# Mutating a minibinder against a SnoaL-like domain

The target is a SnoaL-like domain-containing protein, and the sequence used may cover just one domain of it.

Target sequence: MTRTDLHSDALPSTVRGFLAAGTVHDADTASSFLTADVVVVDQDETFRGRDEVHAFLRDAGSEFEYTTEQTGARRVDDDHWVVTLRLEGTFPGGVAELDYRFTLRAGLIAELVIANHEA

Starting binder, 78 residues: DKLYSLDEVLSMLEEEAEKIFKKYNITEEQLEVYRELFNRYYNKIKGIEIFNEKEARRAVRRFKDMLRFYDQWVKRQQ

The target's site has an acidic stretch, including D42, E45, D59 and E63, beside a nonpolar patch formed by F64, F91, P92 and A96. The binder lies across both with helices 2 and 3. All complexes here are modeled, and the binding outcomes are predictions drawn from them rather than measurements. Each variant is built on and compared with the reference, the best design so far.

## Single positions on helices 2 and 3

With K64L, in helix 3, predicted binding is weaker. The lysine rests against target Q43 and hydrogen-bonds to its backbone, whereas leucine has only a bond from its own backbone to Q43. Binder D65 also switches from target Q43 to G61. A branched, nonpolar side chain may suit this polar edge poorly.

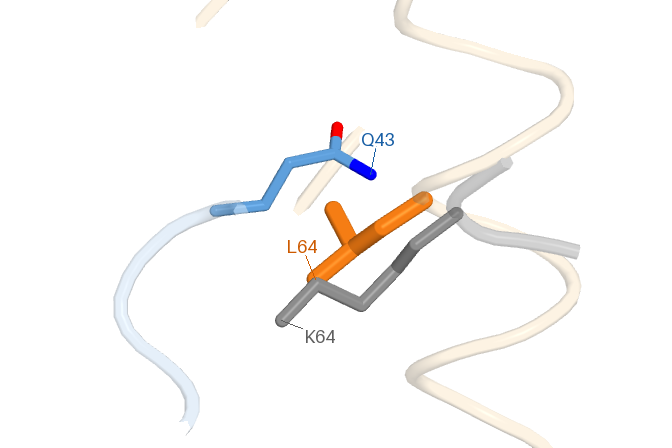
Binder K64L beside target Q43, with the old side chain gray, the new one orange and target residues blue. Only one of the repeated predictions is pictured each time, with dashes for its possible hydrogen bonds; a bond that most other predictions lack is treated as absent in the text.

R40Q, in helix 2, is predicted to be tolerated. The shorter glutamine gives up arginine's hydrogen bond to the backbone of target E63 and its contact with F64. Binder K44 picks up a bond to that backbone, which may compensate. The starting design remains the reference.

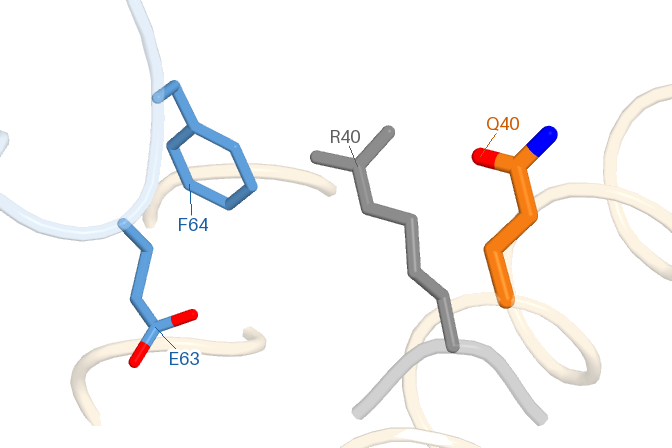
Binder R40Q with target E63 and F64.

Q72T leaves the ranking essentially unchanged. In helix 3, glutamine touches target A96 and N116 and hydrogen-bonds to N116 and the E97 backbone. Threonine retains only the N116 bond, and binder K64 leaves target Q43. The contacts do not explain why these losses cost so little.

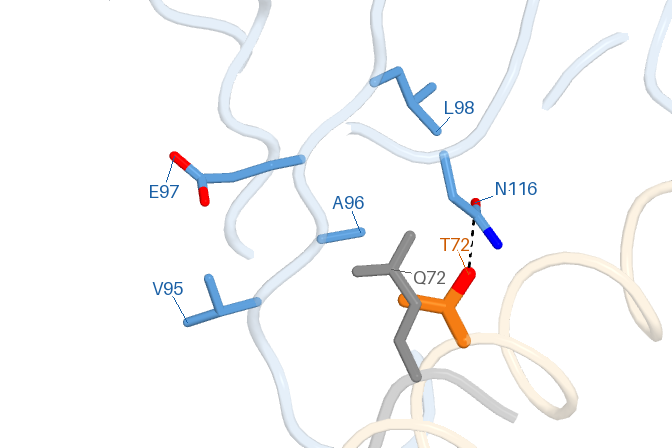
Binder Q72T with target V95, A96, E97, L98 and N116.

F69L makes little difference to predicted affinity. This helix 3 phenylalanine fits among target F64, L87, F91 and A96, while leucine reaches only F64 and F91. The patch apparently does not require an aromatic ring here.

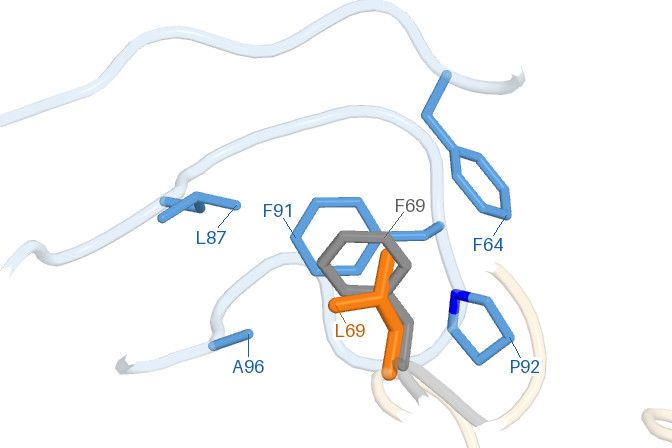
Binder F69L with target F64, L87, F91, P92 and A96.

R76N ranks level with the reference. Near the end of helix 3, arginine hydrogen-bonds to the backbone of target V95, and asparagine makes no lasting contact. This peripheral bond seems dispensable.

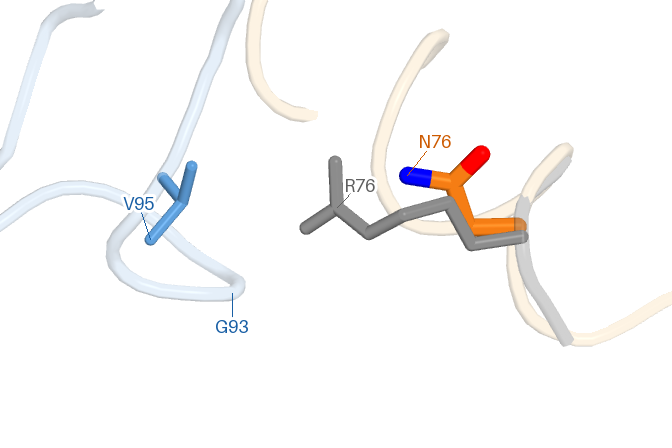
Binder R76N with target G93 and V95.

For R40N, predicted binding holds steady. Like glutamine, asparagine lets go of target E63 and F64, while binder R61 gains a salt bridge to target E45 and binder Y70 meets target P92. Position 40 appears to accept neutral polar side chains.

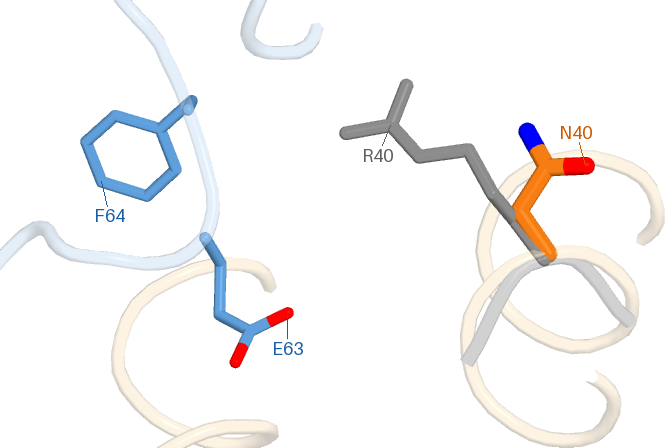
Binder R40N with target E63 and F64.

## Helix 3 and its charged side chains

K64R with F69L is predicted to bind more weakly. Arginine trades the lysine's contacts with target Q43 for a salt bridge to E45, and leucine again misses target L87 and A96. Since F69L alone is neutral, K64R is the likelier cause, alone or in combination. Both replacements at 64 give up the bond to the Q43 backbone, though Q72T loses it without penalty, so that cannot be the whole explanation.

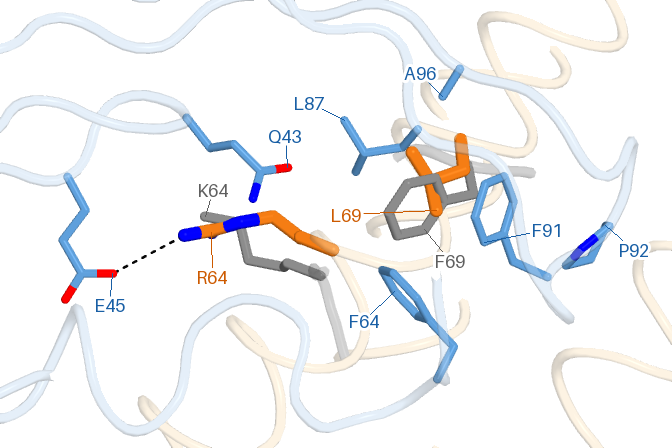
Binder F69L and K64R with target Q43, E45, F64, L87, F91, P92 and A96.

D71E is expected to have little effect on affinity. Neither acid holds a contact with the target. Binder D65 switches from target Q43 to G61 here too, suggesting that this shift does not explain the K64L result.

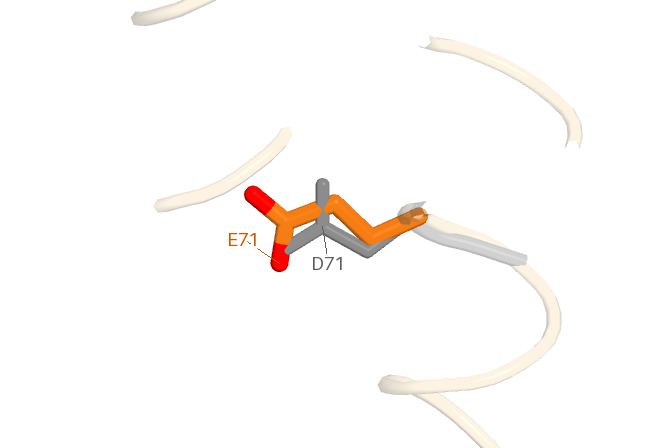
Binder D71E, with no target residue close enough to draw.

The pair R58M and R62K ranks lower. Methionine still touches target D59 but cannot form arginine's salt bridge, while lysine preserves the contact and bridge with target E63. Binder L37 and R40 also slip off target F64. The lost charge pair may matter, but neither mutation is tested alone.

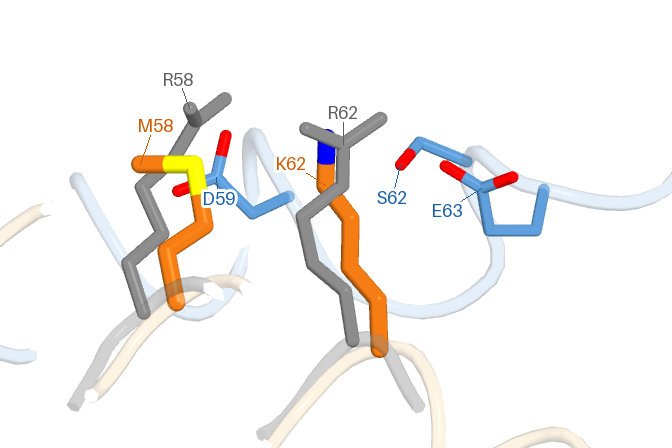
Binder R62K and R58M with target D59, S62 and E63.

R57E with R68T is predicted to be severely damaging, and the model cannot place the binder reliably. In the reference, R57 pairs with target E45, while R68 pairs with target D42 and lies against Q43 and L98. Reversing one positive charge and removing another plausibly undermines the match to this acidic surface, though their shares are unknown.

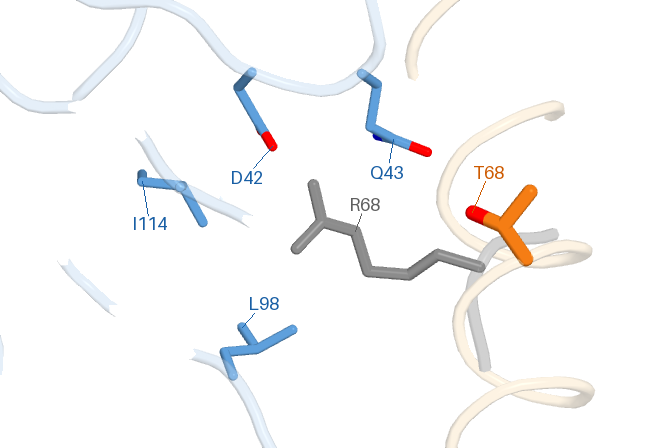
Binder R68T, laid onto the earlier design's pose, with target D42, Q43, L98 and I114.

## Around the target's F64 and P92

With Y41F and Y70W together, predicted binding is stronger. In helix 2, phenylalanine keeps tyrosine's contact with target E63 without the hydroxyl. In helix 3, the larger tryptophan settles against target P92, which tyrosine only grazes. Aromatic rings stack well on proline, making this a plausible source of the gain, but the mutations are not separated. Both carry forward into the new reference.

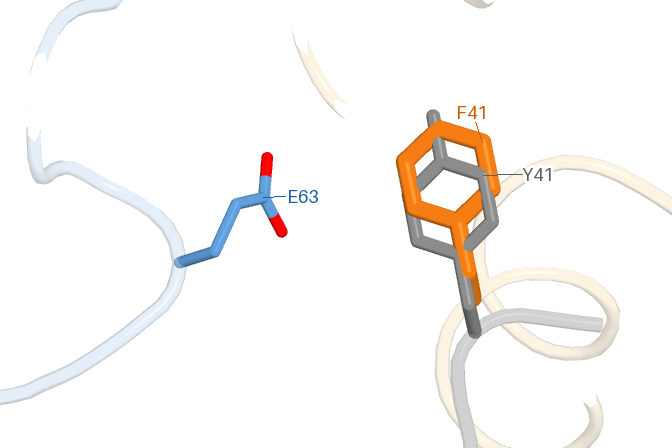
Binder Y41F with target E63.

F69P is expected to enhance affinity. Proline keeps the contacts with target F91 and A96 and gives up F64 and L87, so the contacts alone do not explain the gain. Proline usually strains a helix, and a local change of shape might seat this one better. The variant becomes the reference, carrying Y41F, Y70W and F69P.

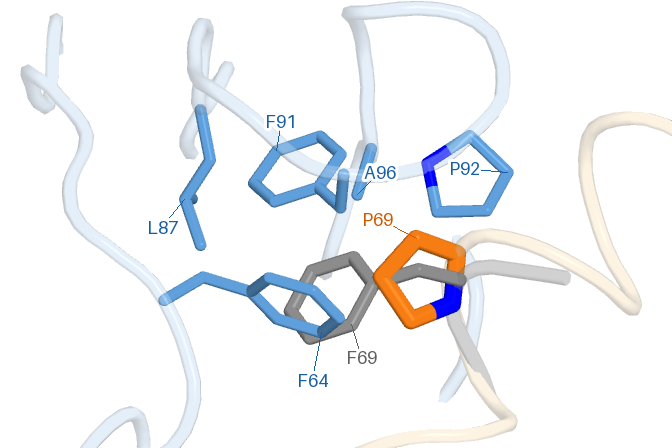
Binder F69P with target F64, L87, F91, P92 and A96.

L37F with R61E ranks far lower, and no dependable binding arrangement emerges. In the reference, L37 of helix 2 touches target F64 and P92, while R61 of helix 3 lies against target F47 and pairs with D59. Glutamate could repel D59, and phenylalanine could crowd the nonpolar patch. Either or both may be responsible.

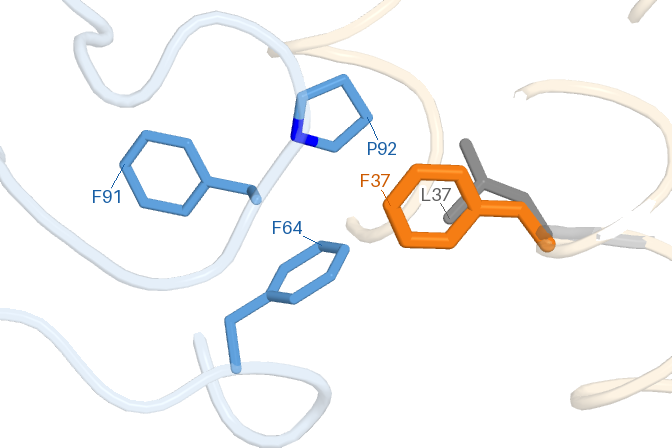
Binder L37F, laid onto the earlier design's pose, with target F64, F91 and P92.

P69L is expected to reduce affinity. Leucine keeps target F91 and exchanges A96 for F64, while binder W70 loses target P92. Leucine earlier matches phenylalanine, and proline now outranks both, suggesting that its compactness or backbone shape helps. P69 stays.

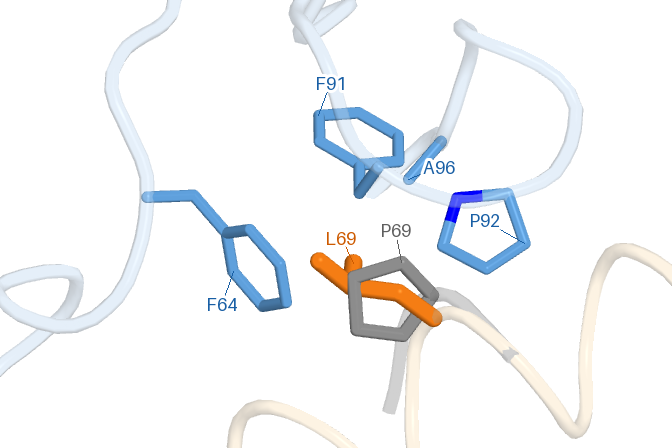
Binder P69L with target F64, F91, P92 and A96.

L37A with R58F is predicted to be tolerated. Alanine keeps target P92 but loses F64, and phenylalanine leans on target D59 in place of a salt bridge. Binder R40 and F41 disengage, perhaps offset by binder R61 pairing with target E45 and binder M66 reaching target P92. The bridge from position 58 thus looks dispensable here, which cautions against blaming it alone for the R58M and R62K result.

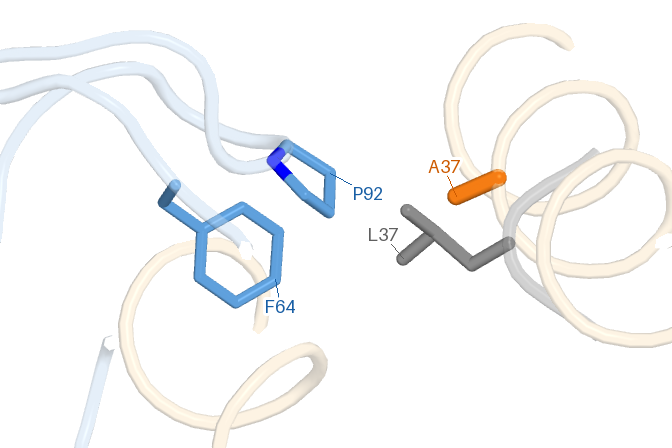
Binder L37A with target F64 and P92.

## The arginines facing target E63 and D42

R40D with R68K is predicted to bind much more weakly. Aspartate loses arginine's contacts with target E63 and F64. Lysine still bridges to target D42 but leaves Q43 and L98, and binder K64 also loses Q43. Neutral replacements lose the same position 40 contacts harmlessly, so the likelier causes are a negative charge near E63, the loss of arginine's broad reach at 68, or both.

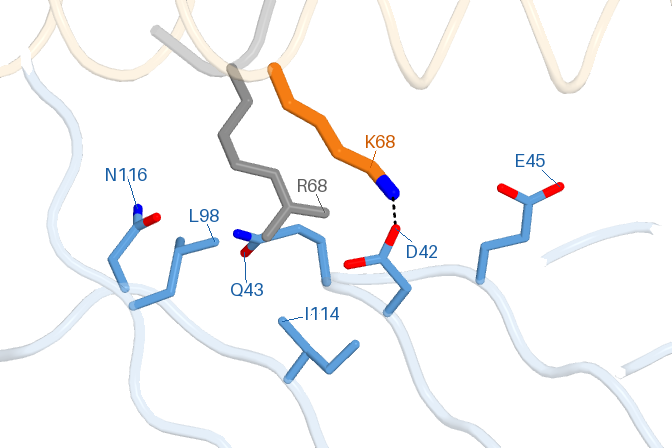
Binder R68K with target D42, Q43, E45, L98, I114 and N116.

## The whole interface

The best design carries Y41F, F69P and Y70W. It ranks far above the start, and its interface is predicted with confidence.

Final binder: DKLYSLDEVLSMLEEEAEKIFKKYNITEEQLEVYRELFNRFYNKIKGIEIFNEKEARRAVRRFKDMLRPWDQWVKRQQ

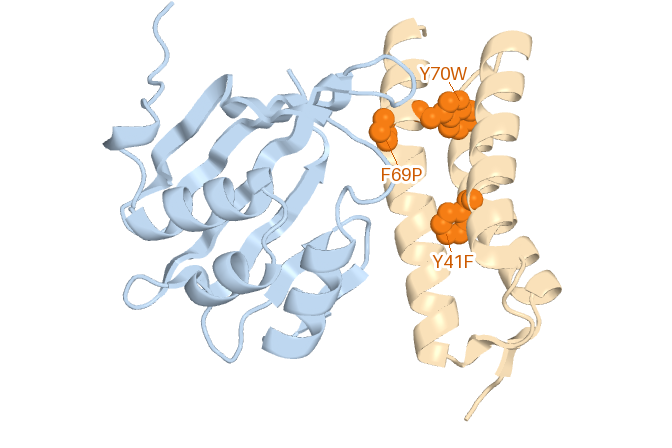
The final complex, with the target pale blue, the binder pale orange and side chains that differ from the start as orange spheres.

The predictions favor a positively charged binder face over the target's acids. Binder R57 pairs with target E45, R58 and R61 with D59, K44 and R62 with E63, R68 with D42, and K75 with E118. Lysine is the preferred residue tested at binder position 64, beside target Q43.

Over the nonpolar patch, they favor compact proline at binder position 69, against target F91 and A96, and W70 against target P92, the latter tested only together with F41. Binder V33, L37, M66 and W73 complete this nonpolar cover. There is latitude for neutral polar residues at binder positions 40, 72 and 76, and for either acid at 71.

The predictions argue most strongly against adding acids at binder positions 40, 57 and 61, replacing R68 or enlarging L37. Those changes appear only in pairs, so each warning is provisional, but every sharply lower-ranked variant replaces an arginine facing this acidic site with an acid.